# Binding a strand edge on a universal stress protein

An exposed β-strand edge poses a double chemical problem: its backbone needs precisely aligned hydrogen-bond partners, while the side chains around it need a complementary surface. On the universal stress protein of Falsigemmobacter intermedius, this edge lies between a largely aliphatic patch and a flank that mixes nonpolar residues with histidine and arginine.

Target sequence, possibly one domain of the protein: MPQSDAGSVSEIAVSLVSDDPEKLQSRLLDQATVIAASLRLPLRLLNIWHLPEKHILRSTRVKARDEEIRARLHHQREVARAGVDRLRKDRPQLKAVIDLEGSPHRALAGYLADRTGVLTLISPPPQRIPGSARWLPDLHAGCRSPLLILP

Starting 91-residue minibinder: MKGLIEVLKEFLKVLKEKAKKGIVGVILKYSAEDDDDDDSYNVKVKALVVKDDGGKEKVKEYEKSSKASSSSAEKELTKIFKEILKDLKKL

Co-folded model of the target and the binder:
């Protein structure tokens, strides 16, 4: 049965971007782990990874090249998952991992659009990503769960 | 980290209380930026709050900043967060 207290936070999520340096991801994950443990809430890992730049691949009209492109995309997804698996190795409390595809702000906003009861921990967006200046307003417009941006 | 945890516990309590009054979203951001000299940081906490008021969403923004040393930055951020929580309780 759903909880009748809609404003109650029942879960901590941490959003990791697979293209970020592993040390940054590890530090954010460690902070999230301490926070979730201290608050006695379950921790969920959101593994955000990008698709390769598809504009280079969009001129492909041959079916054999399409299959090679799909294989490369599958490989890159597996690499991103392997990175998360390395981060989880020494952290048995991480039981749930959700893979999200896309730009960080859009993927996270889509995941959280209709969710309540989740406090999501994220790092500041890197300045190199296009649209990073609009990161926070775009995320706010689509988010109904609380977000905490850690330095 | 100990001060942050205590303030987060209070934040979760405030969220639970205010959800019954139409708060549907909160974004909190910490930042700490070096000044150009070596002896100070500009620490900031910003809160964006979304409230559903009779089917119409209203957005309120709260921001506090302060100067801190490298050794006092975390303590000062915690203090500012507590001040923002007091403001949120007034909603």
């Amino acid at each position: 049965m759903p909880q009748s207290d809609a404003g109650s936070v029942s879960e901590i999520a941490v959003s990791l971007v697979s293209d970020d340096p592993e040390k940054l991801q590890s530090r954010l994950l460690d902070q999230a782990t301490v926070i979730a443990a201290s608050l006695r809430l379950p921790l969920r890992l959101l593994n955000i990874w990008h698709l390769p730049e598809k504009h280079i691949l969009r001129s492909t009209r041959v079916k054999a090249r399409d299959e090679e492109i799909r294989a490369r995309l599958h490989h890159q997804r597996e690499v991103a998952r392997a990175g998360v698996d390395r981060l989880r190795k020494d952290r048995p409390q991480l039981k749930a991992v959700i893979d999200l595809e896309g730009s960080p702000h859009r993927a996270l906003a889509g995941y959280l659009a209709d969710r309540t009861g989740v406090l999501t921990l994220i790092s500041p967006p890197p300045q190199r990503i296009p649209g990073s200046a609009r990161w926070l307003p775009d995320l706010h417009a689509g988010c109904r769960s609380p977000l905490l941006i850690l330095p | 980290m100990k001060g942050l945890i205590e303030v987060l516990k209070e934040f979760l309590k405030v969220l639970k209380e205010k959800a019954k009054k139409g708060i549907v979203g909160v974004i909190l951001k910490y930042s700490a930026e070096d000044d150009d000299d070596d002896d100070s940081y500009n620490v900031k906490v910003k809160a964006l709050v979304v409230k559903d008021d009779g089917g119409k969403e209203k957005v309120k923004e709260y921001e506090k900043s302060s100067k801190a040393s490298s050794s006092s930055a975390e303590k000062e951020l915690t203090k500012i967060f507590k001040e923002i929580l007091k403001d949120l309780k007034k909603l």

At the start, binder Val26, Leu28 and Tyr30 in the first strand paired with the backbone of target Leu147 and Ile149. The binder's first helix covered target Ile35, Leu39 and Pro146, and its sheet reached target His140 and Arg144.

All structures and outcomes here came from computational prediction, not from an assay. Each trial was compared with its parent, the best design up to that point.

## 1. I27Q and L28Y

With I27Q and L28Y, predicted affinity decreased. Binder Ile27 had rested against target His140 and Leu147, and binder Leu28 against target Leu148. The variant could not be placed reliably. Either added polarity or added bulk may have disturbed the paired strand.

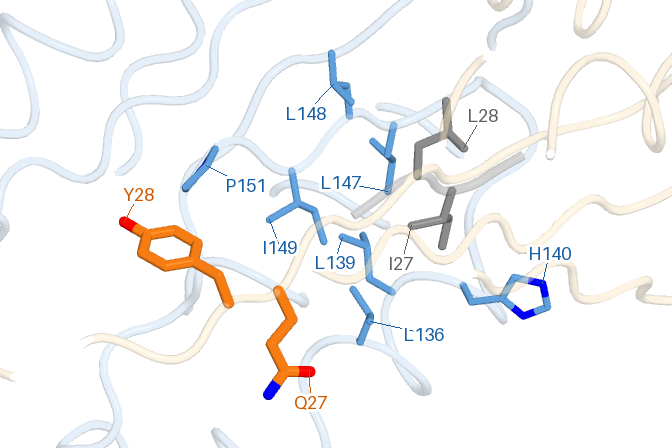
I27Q and L28Y laid onto the parent's pose, with old side chains gray, new ones orange, and target residues including His140, Leu147 and Leu148 blue. In every panel, a dashed line is a polar contact in that particular model; the description keeps to bonds found in a majority of the models.

## 2. F11I and V59F

The pair F11I and V59F came out behind in the prediction. In the parent, binder Phe11 touched target Pro146 and binder Val59 touched target His140. No dependable pose emerged, so a cavity beside the helix and crowding at the histidine both remained possible explanations.

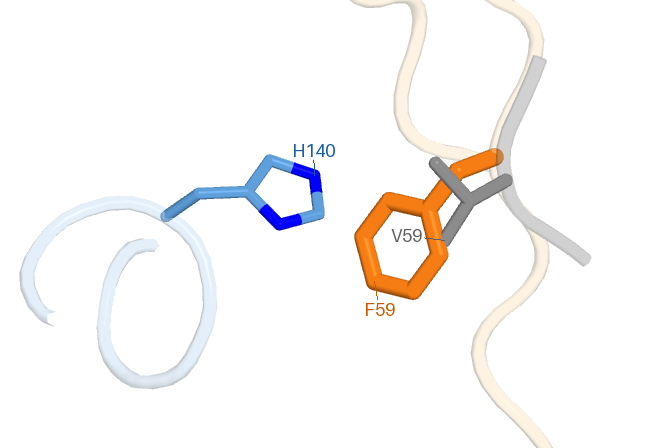
V59F overlaid on the parent's pose beside target His140.

## 3. L8A and K16F

Combining L8A with K16F was disfavored by the calculation. Binder Leu8 had nestled against target Ile35 and Leu148, whereas binder Lys16 only grazed target Gly7 and Ser8. Alanine plausibly removed useful nonpolar surface, but the new pose was uncertain and the phenylalanine may have contributed.

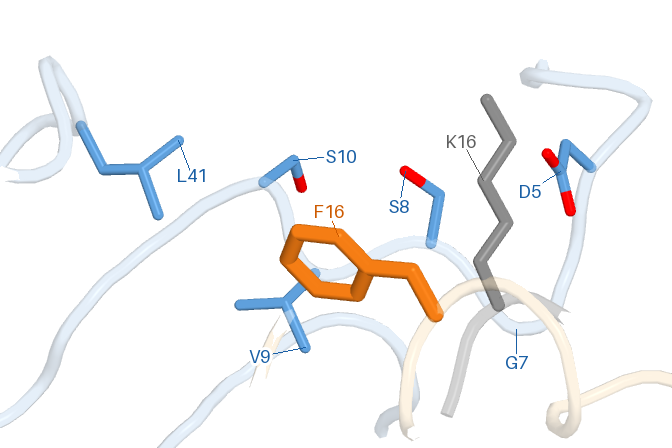
K16F laid onto the parent's pose near target Asp5, Gly7, Ser8 and Val9.

## 4. K16E

K16E left predicted affinity about the same. The glutamate settled against target Gly7 and Ser8, which lysine had only brushed, and hydrogen-bonded to the Ser8 backbone. Helix contacts changed elsewhere: binder Leu12 gained target Ala6 and Leu119 but lost Leu39, and binder Leu8 lost target Ile35. Gains and losses may have cancelled, and the edit was not kept.

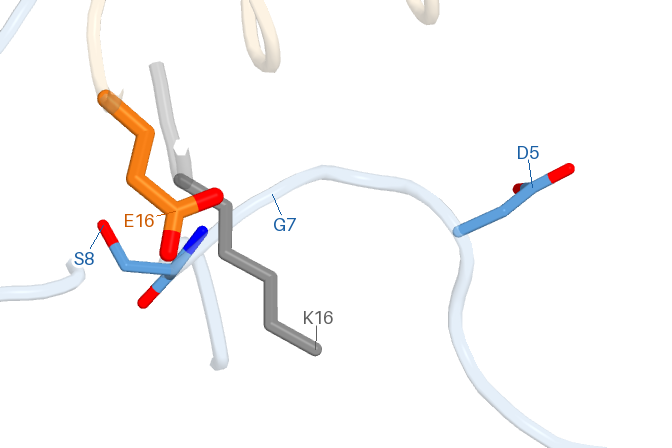
K16E with target Asp5, Gly7 and Ser8.

## 5. L4V and A19T

Together, L4V and A19T were roughly level with the parent by the score. Binder Leu4 had skimmed target Leu150 and binder Ala19 had touched target Gly7, but neither replacement held a contact. The binder shifted and its Lys16 took up target Gly7, perhaps compensating. The parent was retained.

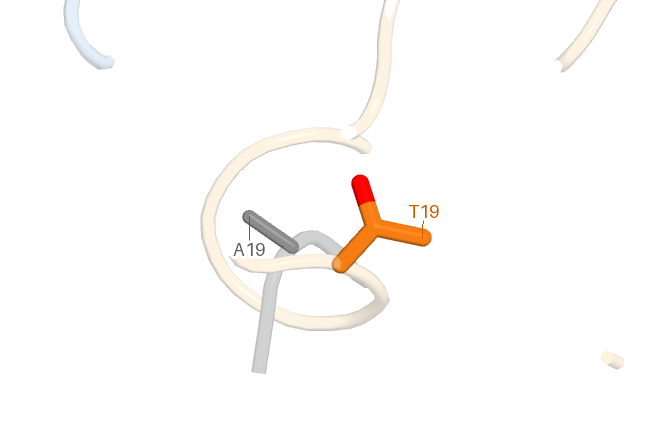
A19T with the parent laid onto the new pose and no target residue close enough to draw.

## 6. L8Q and K9M

Predicted binding was weaker with L8Q and K9M. Binder Leu8 had contacted target Ile35 and Leu148, and binder Lys9 had leaned on target Leu39. The variant had no reliable placement. Burying a polar amide among aliphatic groups is usually costly, although the methionine's effect could not be separated.

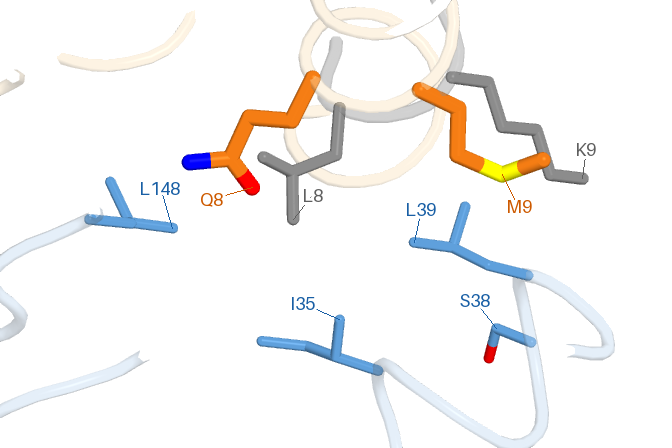
L8Q and K9M on the parent's pose, with target Ile35, Ser38, Leu39 and Leu148.

## 7. I5V

The single edit I5V was inferior by the score. Binder Ile5 had lain against target Ile35 and Ser38, and with valine the complex became uncertain. Valine keeps the branching and nonpolar character but is one carbon smaller, which suggests that reach mattered here.

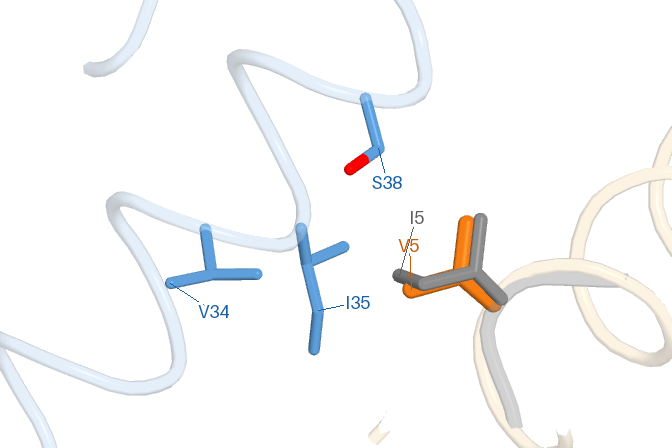
I5V beside target Val34, Ile35 and Ser38.

## 8. I5E and V26N

The calculation disfavored I5E with V26N. Binder Ile5 had met target Ile35 and Ser38, and binder Val26 had paired with the backbone of target Leu147. No trustworthy pose remained. Glutamate may have put charge against nonpolar surface, while asparagine, a poorer strand former than valine, may have loosened the pairing.

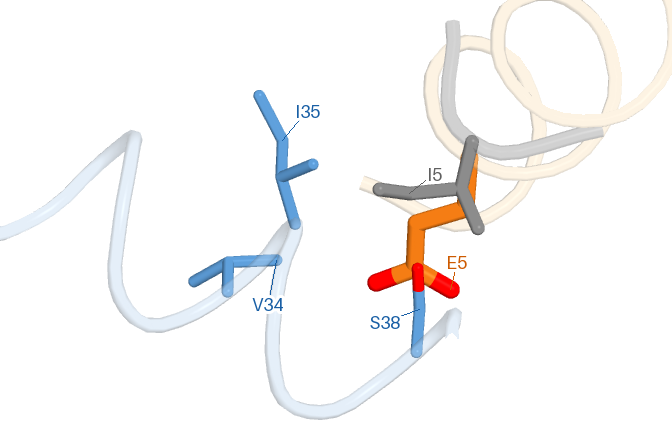
I5E beside target Val34, Ile35 and Ser38.

## 9. L28I and D52N

With L28I and D52N, predicted affinity increased, and both were carried forward. Binder Ile28 kept leucine's backbone bonds to target Leu147 and Ile149 and its packing against Leu148. Binder residue 52 had no lasting target contact in either form. The contacts did not explain the gain, though isoleucine's preference for strands is one possibility.

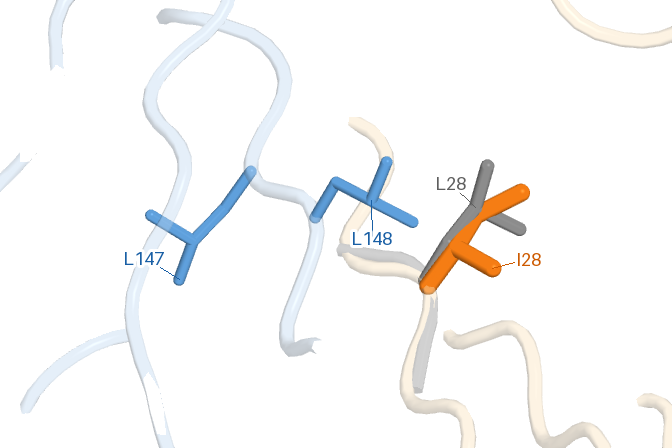
L28I with target Leu147 and Leu148.

## 10. M1Q and V50T

The pair M1Q and V50T came out ahead in the prediction and entered the parent. Binder Gln1 gave up methionine's contacts with target Gln31 and Val34. Binder Thr50 hydrogen-bonded to target His140, where valine had simply packed. A hydroxyl on a valine-sized side chain plausibly suited the imidazole, but neither edit was tested alone.

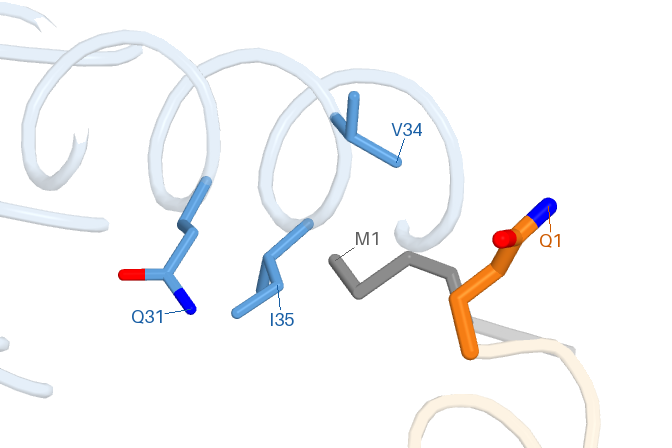
M1Q near target Gln31, Val34 and Ile35.

## 11. G3E and G25H

G3E and G25H made little difference to predicted binding and were not kept. Binder position 3 stayed out of the interface. Binder His25 spread over target His140, Cys143, Arg144 and Ser145 and bonded to the Cys143 backbone, whereas glycine had only grazed Arg144. The cost of desolvation or of replacing a flexible loop glycine may have offset these contacts.

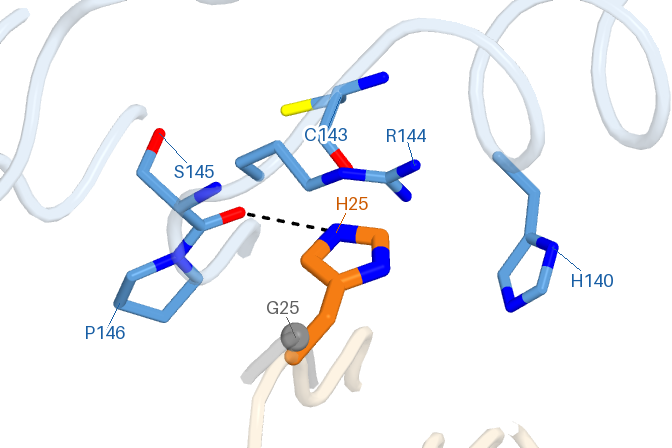
G25H among target His140, Cys143, Arg144, Ser145 and Pro146.

## 12. I28Y

I28Y made predicted binding far weaker. Binder Tyr28 lost the backbone bonds to target Leu147 and Ile149 and the packing against Leu148, merely brushing target Pro151. The pose moved, and binder Val26 lost its backbone pairing too. The ring was probably too large for this position, consistent with trial 1, which also put tyrosine here.

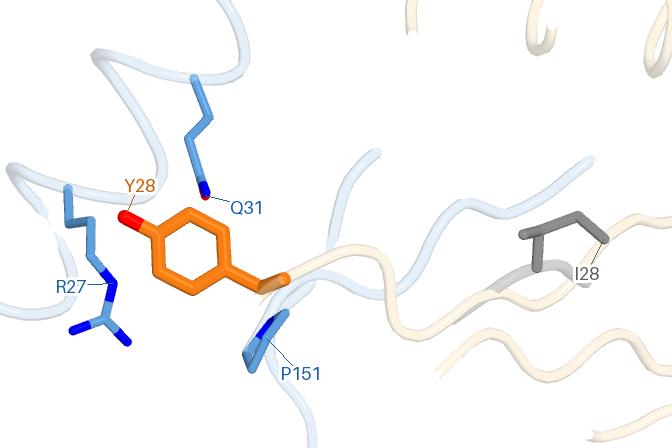
I28Y with the parent laid onto the new pose, near target Arg27, Gln31 and Pro151.

## 13. L15E

By the score, L15E was inferior to the parent. Binder Glu15 still lay against target Pro146, with only small rearrangements around target Ala6 and Gly7. A proline ring offers a carboxylate no hydrogen-bond donor, so the same contact was probably a poorer chemical match.

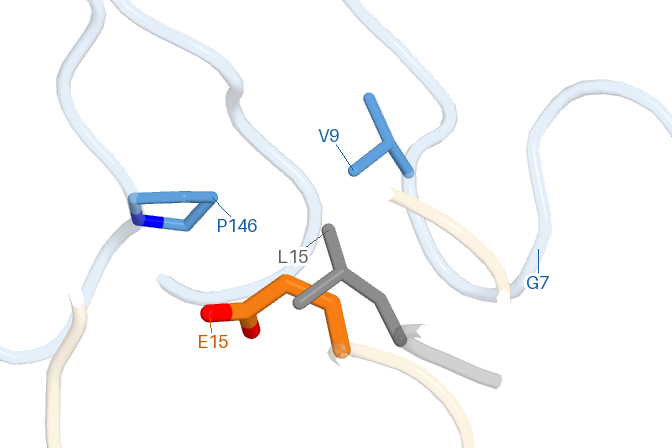
L15E with target Gly7, Val9 and Pro146.

## 14. K9R and Y30I

Combining K9R with Y30I was favored by the calculation, and both were kept. Binder Arg9 exchanged lysine's packing against target Leu39 for a hydrogen bond to the backbone of target Ser38. Binder Ile30 preserved tyrosine's contacts with target Leu148, Ile149 and Pro151.

Nearby, binder Ile27, Lys29 and Lys46 gained target Leu139, Trp135 and Leu136, respectively. The arginine's bond, a better-seated β-branched strand, or both could account for the result.

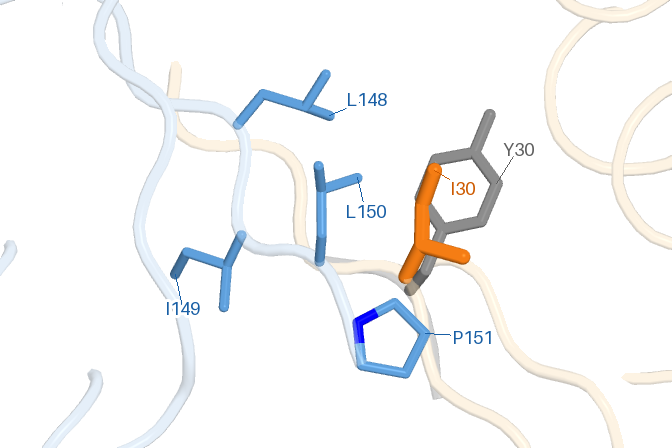
Y30I alongside target Leu148, Ile149, Leu150 and Pro151.

## 15. L8Q and L48I

Predicted affinity decreased sharply with L8Q and L48I. Binder Leu8 had touched target Ile35, and binder Leu48 had covered target Leu136 and His140. The variant could not be positioned with confidence. Glutamine at binder position 8 had also accompanied the loss in trial 6, which casts suspicion on it without isolating it.

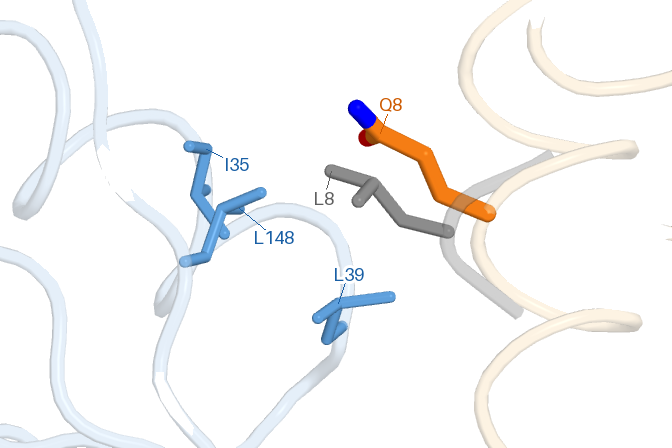
L8Q laid onto the parent's pose near target Ile35, Leu39 and Leu148.

## 16. S31D

The single edit S31D was superior by the score and was carried forward. Like serine, binder Asp31 scarcely reached target Pro151. Elsewhere, binder Val24 gained target Arg144, the backbone of binder Gly25 bonded to target His140, and binder Ile27 reached target Leu136, while binder Ile5 lost target Ile35. The benefit therefore seemed indirect, perhaps a slight reseating of the strand.

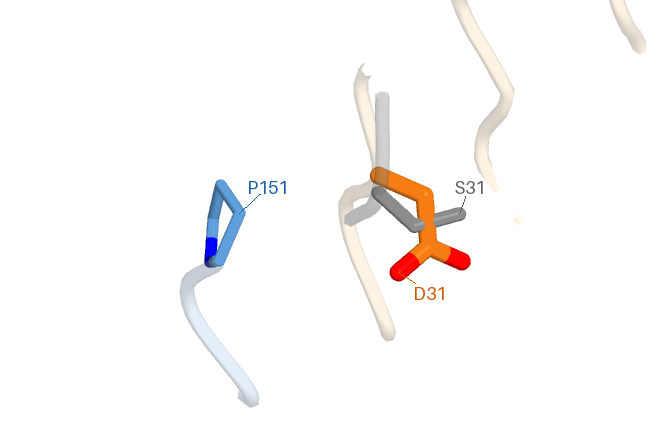
S31D near target Pro151.

## 17. G22M and I23L

G22M with I23L came out behind in the prediction. Neither binder loop position held a target contact before or after. Binder Ile5 regained target Ile35, but the backbone bond from binder Gly25 to target His140 disappeared. The edits may have changed the loop shape that supported this bond.

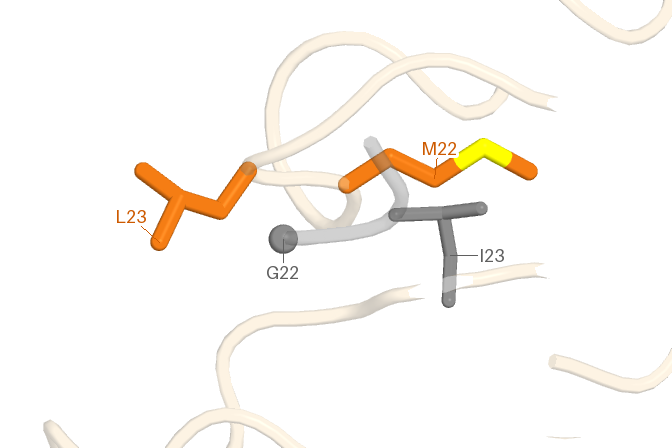
G22M and I23L, with no target residue close enough to draw.

## 18. R9M and K29Y

The calculation strongly disfavored R9M with K29Y. Binder Met9 lay against target Leu39 in place of arginine's bond to the target Ser38 backbone. Binder Tyr29 kept lysine's partners, target Trp135 and Ile149. Binder Val24 and Gly25 lost their holds on target Arg144 and His140. New nonpolar contacts from binder Leu12 and Ile30 apparently did not compensate, and either edit could have been responsible.

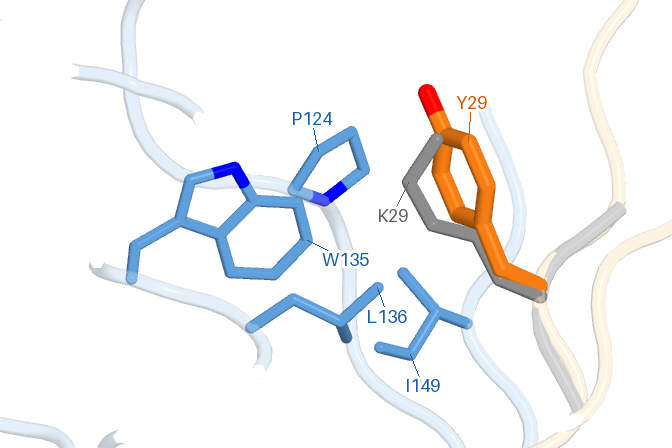
K29Y among target Pro124, Trp135, Leu136 and Ile149.

## The resulting design

The best design came from trial 16 and carried M1Q, K9R, L28I, Y30I, S31D, V50T and D52N. Its predicted binding was far stronger than that of the starting design, and its interface was modelled with confidence.

Final sequence: QKGLIEVLREFLKVLKEKAKKGIVGVIIKIDAEDDDDDDSYNVKVKALVTKNDGGKEKVKEYEKSSKASSSSAEKELTKIFKEILKDLKKL

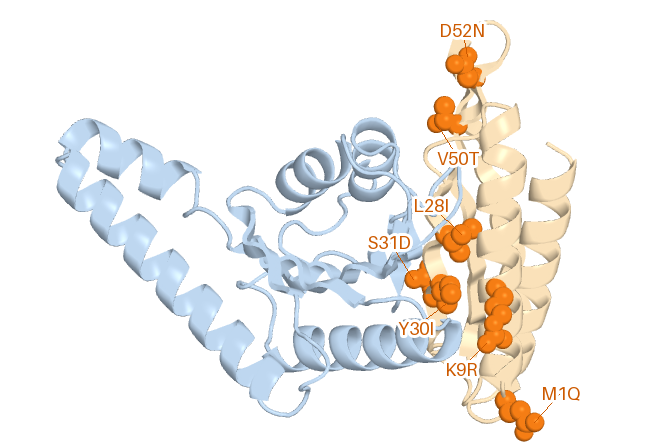
The whole final complex, with the target pale blue, the binder pale orange and side chains that differ from the start as orange spheres.

## What this target wants from a binder

The predictions favor a strand that pairs binder positions 26, 28 and 30 with the backbone of target Leu147 and Ile149. The best design had valine or isoleucine at each, with binder Ile27 facing target Leu136, Leu139 and His140, and binder Lys29 lying against target Trp135. Tyrosine at binder position 28 is the clearest thing to avoid.

Along the binder's helix, the predictions favor keeping nonpolar Ile5, Leu8, Phe11 and Leu15. Shortening position 5 and putting a negative charge at position 15 were each disfavored alone, while the evidence for positions 8 and 11 came from paired edits.

Around this core, they favor designs with specific polar contacts: binder Arg9 to the target Ser38 backbone, binder Thr50 and the Gly25 backbone to target His140, and binder Glu57 to target Arg144, though none was tested in isolation. They also favor aspartate at binder position 31 and leaving binder Gly22 and Ile23 alone, even though these made little or no contact. Extra contacts from binder positions 16 and 25 brought no predicted gain.